Substitutions in a nanobody against a bacterial DUF7336 protein

The surface covered by the nanobody consisted of strands and neighboring loops of a bacterial DUF7336 domain-containing protein, a region rich in acidic and aromatic side chains. All structures and binding effects described here were computed, and confirming them would take experiments.

Target sequence: MSKVYLLEHYYDYGEESEHQEVRELGVYSTRELAEEARDRYATLPGFRDFPLDCFYISLYTLDEDAGWEEGFHIFWR

Starting nanobody sequence: QVQLVESGGGLVQPGGSLRLSCAASGFTFSSSTMTWVRQAPGKGPEWIAVIFISGLTLRTDSTKGRFTISRDNAKNTLYLQMTSLKPEDTALYYCAKKQYGGYGYAEDYRGPGTQVTVSS

Here is the predicted structure of the unmutated complex.
């Protein structure tokens, strides 16, 4: 298995955005499967009243030397 | 402010073991996906293992099951247990925290790293 896609739902709330909720929804073998799952979750109570961009699809590449794909970056801080 | 500080690196002989630690502060550690990444001299960064909020882990194939990521939420500490170390594992090892940037885009914040050198 060389690539996996994590589907998450994230939002913040509070007057200073000090509260955060993250839900891990599933891990998928293709981006298309994660997108299909996202679309199904988006119709459910607890998700359907949030913007679609609260869903995050993150790629994890299992191949040697190939860890930098769409949706995942490392920044120096 | 977010702070990640790695420790536990050093010089070790082939076949040896090390346990790396990453002390985290300035954020809710238990609600963050955490990752170990390494960078060997002259090479690009390579992610090694990730631990999700649920506790589920994934590991890169290049370590062939020799490295185990874990976390202790009560101590705000991430761990990497490394065994059967090989010279090709020589690298600077970083922990990283996932940050949700909006519009479905996430990025990592990482610490300064700890050096692991495997040599006889």

Each step modified the template, the best design up to that point. Substitutions always refer to the nanobody, whose binding loops are CDR1, CDR2 and CDR3. The starting template could not be placed reliably on the target.

Step 1 changed Y to F at position 100 and G to F at position 104, both in CDR3, and the prediction stayed about level. F100 lay against target E8, Y10, V22 and Y56, and F104 against target Y60. Both rings found partners without a clear advantage, so the template was retained.

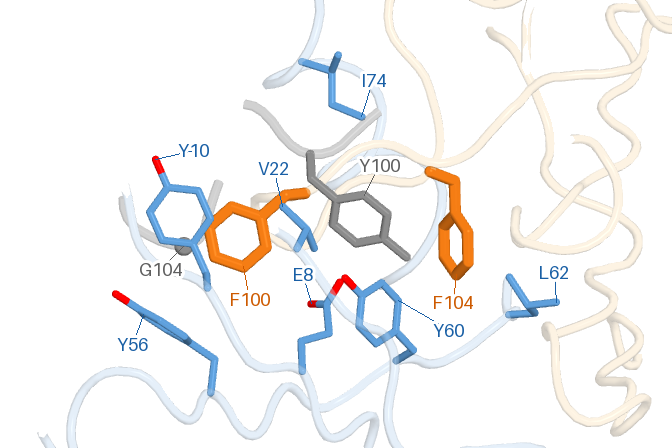
Y to F at 100 and G to F at 104 near target Y10, Y56 and Y60, with old side chains gray, new ones orange and target residues blue. Here and below, any dashes link polar atoms that lie close in one sampled model; the description keeps to bonds found in a majority of the models.

Step 2, Y to M at position 100 and G to M at position 104, came out behind in the prediction. Neither design had a dependable placement, leaving no contacts to explain why the flexible methionines fared worse.

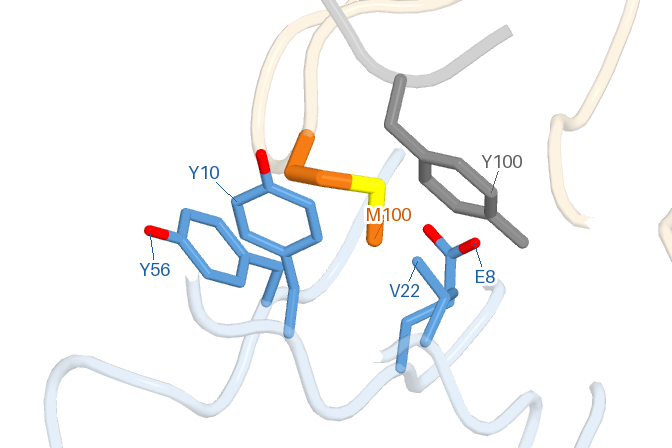
Y to M at 100, with target E8, Y10, V22 and Y56.

In step 3, Y to A at position 100 and Y to M at position 105 were expected to hurt. CDR3 lost two aromatic rings, but placement remained uncertain and their effects could not be separated.

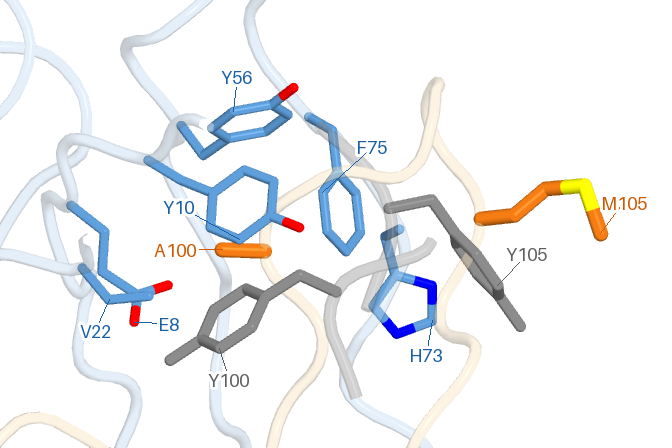
Y to A at 100 and Y to M at 105, with target Y10, Y56 and H73.

Step 4 changed K to L at position 98 and was computed to be unfavorable. Removing a positive charge from CDR3 may have suited this acidic target poorly, though no reliable geometry supported that inference.

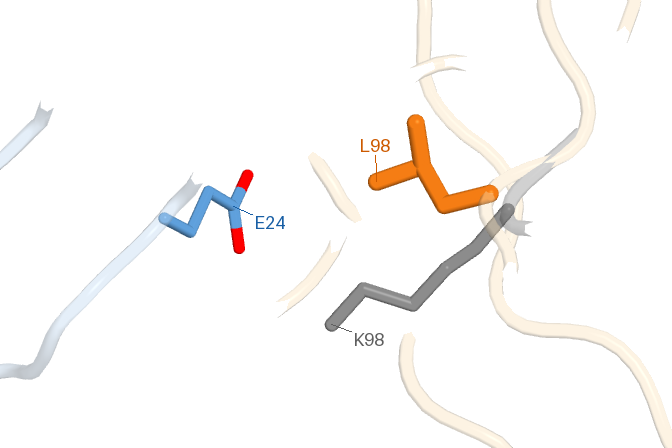
K to L at 98, with target E24.

Step 5 combined F to V at position 29, G to Q at position 102 and Y to V at position 105, and came out ahead in the prediction. The nanobody now had a credible placement. V29 in CDR1 made no consistent contact, while Q102 and V105 in CDR3 only grazed target Y56, so direct contacts explained little. All three entered the template.

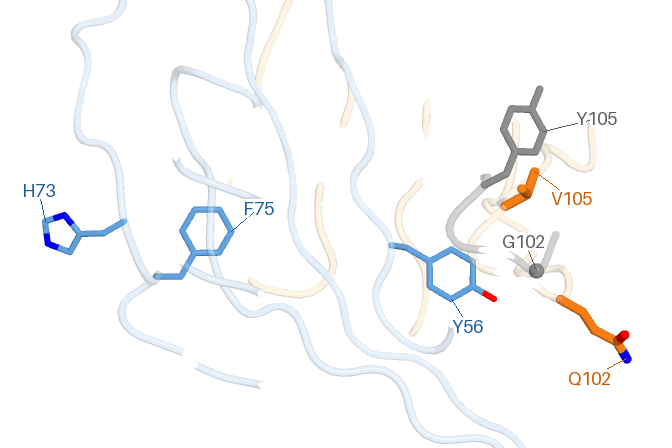
G to Q at 102 and Y to V at 105, with target Y56, H73 and F75.

With G to L at position 101 and Y to H at position 103 in step 6, the modelled interaction got stronger. The nanobody shifted, and the backbone hydrogen bond from G101 to target Y56 gave way to a glancing contact from L101. Whereas Y103 had only brushed target D53, H103 rested against it and formed a hydrogen bond. The smaller polar ring may have suited that acidic loop residue, although neither substitution was tested alone. Both were kept.

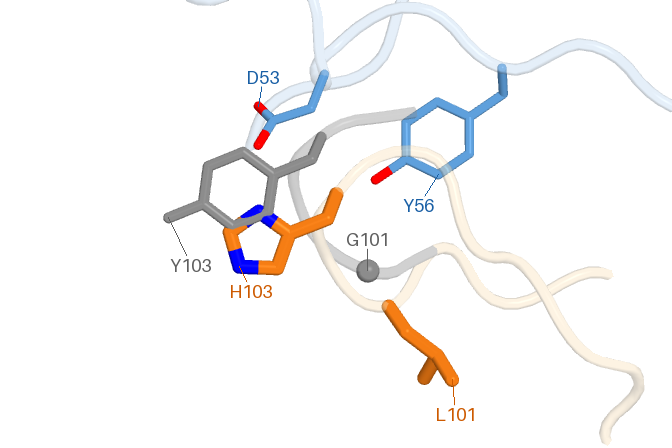
G to L at 101 and Y to H at 103, with target D53 and Y56.

Step 7, S to Y at position 54 and Y to N at position 100, was expected to reduce affinity sharply. In the template, S54 in CDR2 made backbone and side-chain hydrogen bonds to target E24. Y100 hydrogen-bonded to target E8 and nestled among E8, Y10, V22 and Y56. The variant could not be placed reliably, perhaps because tyrosine crowded a small polar site, asparagine underfilled a broad one, or both.

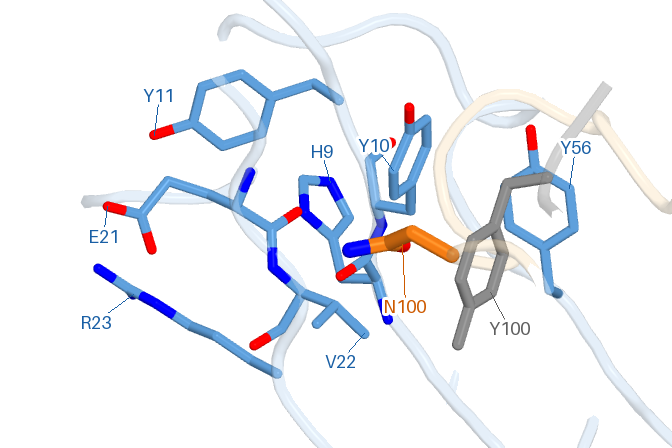
Y to N at 100, with target Y10, V22 and Y56.

In step 8, D to L at position 108 came out behind in the prediction. D108, in CDR3, had lacked a stable partner. L108 met target W68 and F72 and formed a backbone hydrogen bond with H73, and the repositioned nanobody also gained contacts with target F75, W76 and R77. These additions did not explain the result, a reminder that more contacts need not mean a better design.

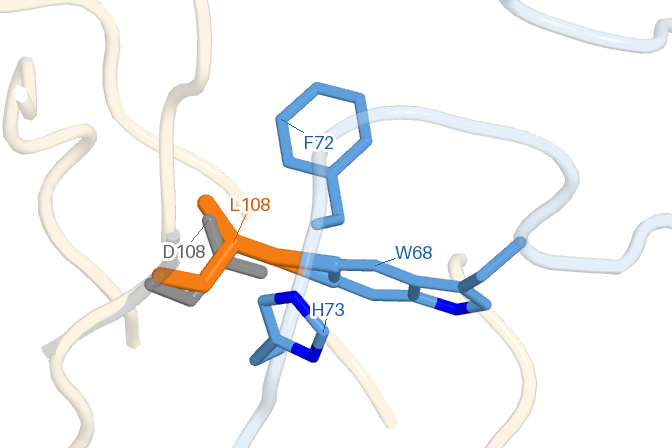
D to L at 108, with target W68, F72 and H73.

Step 9 changed I to K at position 53, K to E at position 98 and L to Y at position 101, and the modelled interaction got much weaker. I53 had lain against target V22 and E24, with a backbone hydrogen bond to the latter, while L101 had skimmed target Y56. K98 had formed a salt bridge with target E8 and a hydrogen bond to S58. No trustworthy placement remained. Repulsion between the new glutamate and target E8 was a plausible cause, but was not isolated.

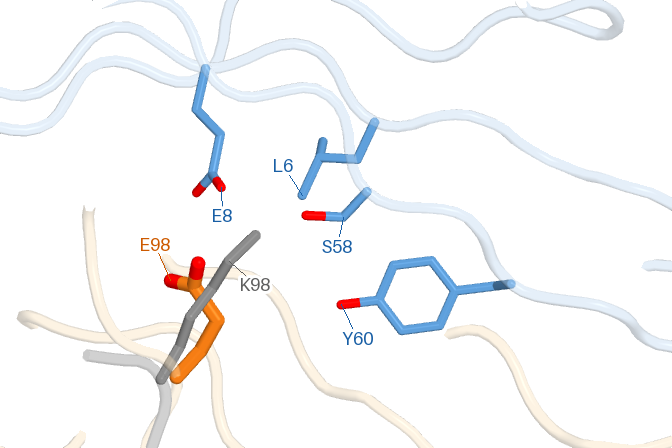
K to E at 98, with target L6, E8, S58 and Y60.

Step 10, S to R at position 32, was expected to enhance affinity. The CDR1 serine had made no lasting contact, whereas arginine hydrogen-bonded to target Q20 and leaned on V22, probably thanks to its longer reach. As the nanobody shifted, its F52 gained contact with target V27 and its W47 left target T61. R32 joined the template.

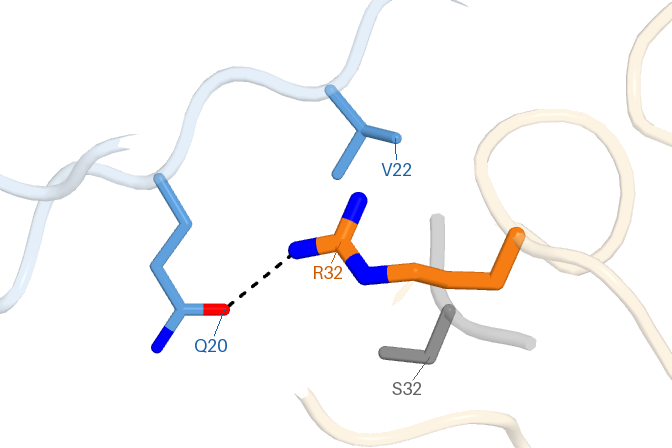
S to R at 32, with target Q20 and V22.

In step 11, R to N at position 32 and Y to R at position 100 were computed to be strongly unfavorable. The binding geometry became uncertain. Asparagine may have been too short to span target Q20 and V22, and arginine may have been a poor replacement for the ring between target Y10 and Y56, despite the nearby acidic E8.

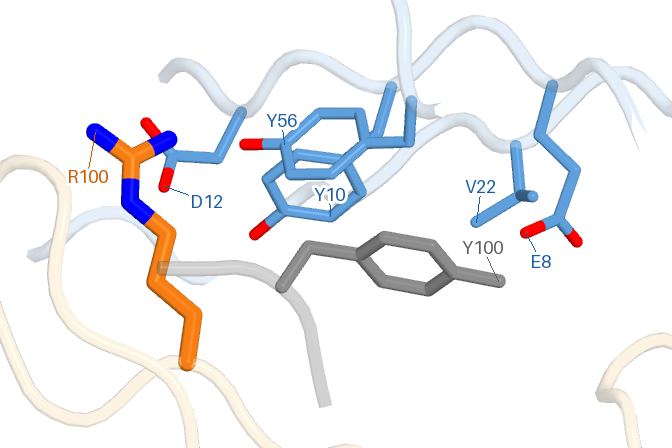
Y to R at 100, with target E8, Y10, V22 and Y56.

Step 12 changed E to H at position 107 and left predicted binding essentially unchanged. E107 in CDR3 had rested on target W76, while histidine only brushed target I74. Nanobody S62 gained contact with target E64, and I53 lost its packing against target E24. These changes may have offset one another, and the template stood.

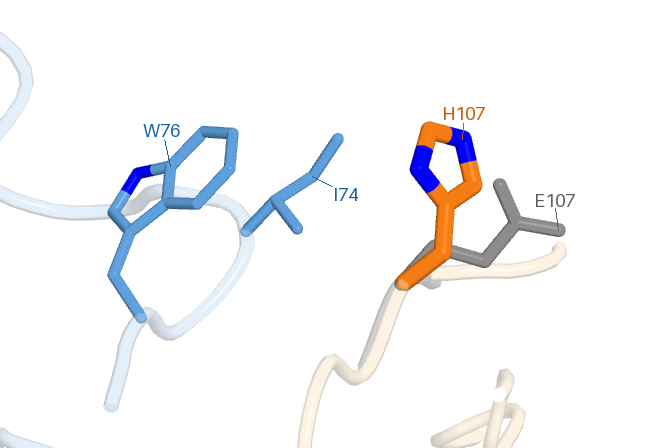
E to H at 107, with target I74 and W76.

Step 13, V to Q at position 50, came out far behind in the prediction. Both side chains at this CDR2 position touched target Y60, but the nanobody moved. Its R32 left target V22, T33 lost a hydrogen bond to target E8, and F52 left target V27. A longer, polar side chain apparently fitted poorly here and disturbed the wider interface.

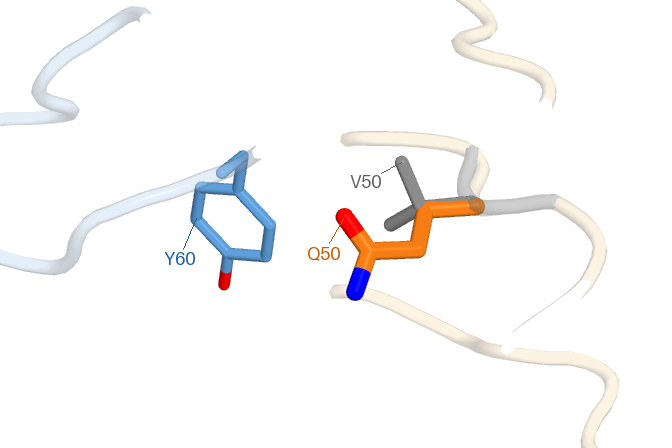
V to Q at 50, with target Y60.

In step 14, V to I at position 50 and F to Y at position 52 were expected to hurt greatly. V50 had sat against target Y60, and F52 against target L6, V27 and Y60, but the variant had no convincing placement. The additions were just one carbon and one hydroxyl, suggesting that this hydrophobic patch had little tolerance for extra bulk or polarity.

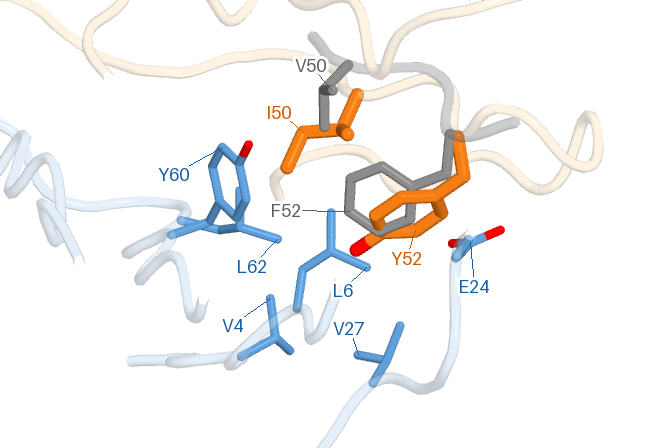
V to I at 50 and F to Y at 52, with target L6, V27 and Y60.

Step 15 paired Q to P at position 102 with D to L at position 108 and was computed to be favorable. Proline, like glutamine, only grazed target Y56, while leucine replaced an unengaged aspartate and settled against target W68 and F72. In the shifted complex, nanobody Y94 reached target W76, K98 met target F72, and A106 formed a backbone hydrogen bond with target G71, although I53 lost its packing on target E24. Leucine alone had been unfavorable in step 8, so its value seemed to depend on context, possibly a loop stiffened by proline or the R32 acquired since. Both substitutions were kept.

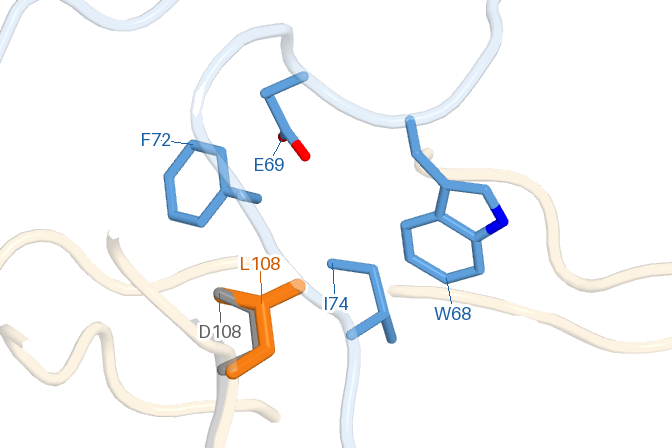
D to L at 108, with target W68, E69, F72 and I74.

With I to K at position 53 and L to I at position 108 in step 16, the modelled interaction got far weaker. I53 had contacted target V22 and made a backbone hydrogen bond to E24, whereas lysine scarcely reached E24 despite its opposite charge. I108 retained target W68 but exchanged F72 for I74. The nanobody shifted, its T33 trading target E8 for E24 and Y60, while R32 lost target Q20 and F52 lost target L6. Either substitution could have driven the rearrangement, and neither was kept.

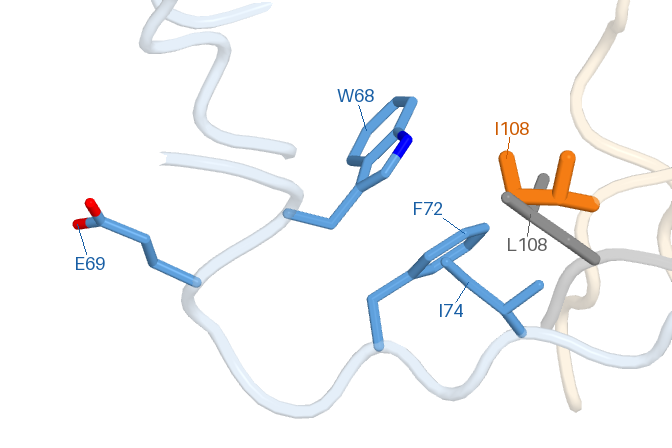
L to I at 108, with target W68, F72 and I74.

The best design came from step 15 and carried V29, R32, L101, P102, H103, V105 and L108. It came out far ahead of the start in the prediction, with moderate confidence in its modelled interface.

Final nanobody sequence: QVQLVESGGGLVQPGGSLRLSCAASGFTVSSRTMTWVRQAPGKGPEWIAVIFISGLTLRTDSTKGRFTISRDNAKNTLYLQMTSLKPEDTALYYCAKKQYLPHGVAELYRGPGTQVTVSS

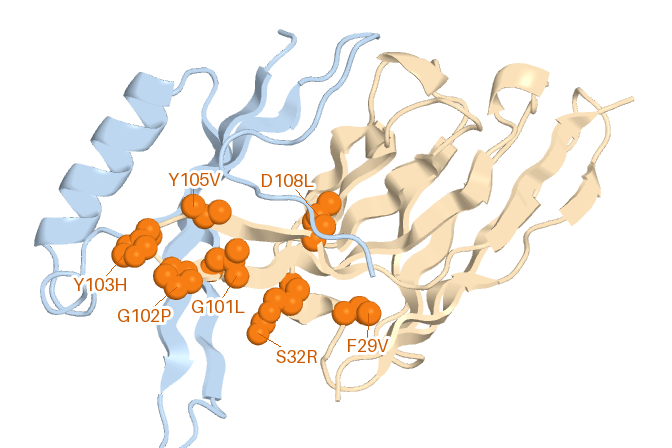
The final complex, with the target pale blue, the nanobody pale orange and side chains that differ from the start as orange spheres.

On the target's strands, the predictions favored closely fitting hydrophobic side chains: V50 and F52 at the patch around target Y60, I53 against target V22, and an aromatic ring at position 100 beside target Y10 and Y56. Polar partners surrounded these, with a small S54 at target E24, a positive K98 at target E8 and a long R32 reaching target Q20. On the loops, the favored design placed H103 at target D53, paired the CDR3 backbone with target G71 and H73, and set L108 against target W68 and F72, a leucine that was favored only in the company of P102 and R32.

The predictions argued most directly against glutamine at position 50 and against removing the lysine at 98. Combined substitutions also cautioned against nonaromatic residues at 100, lysine at 53, and added bulk at 50, 52 or 54.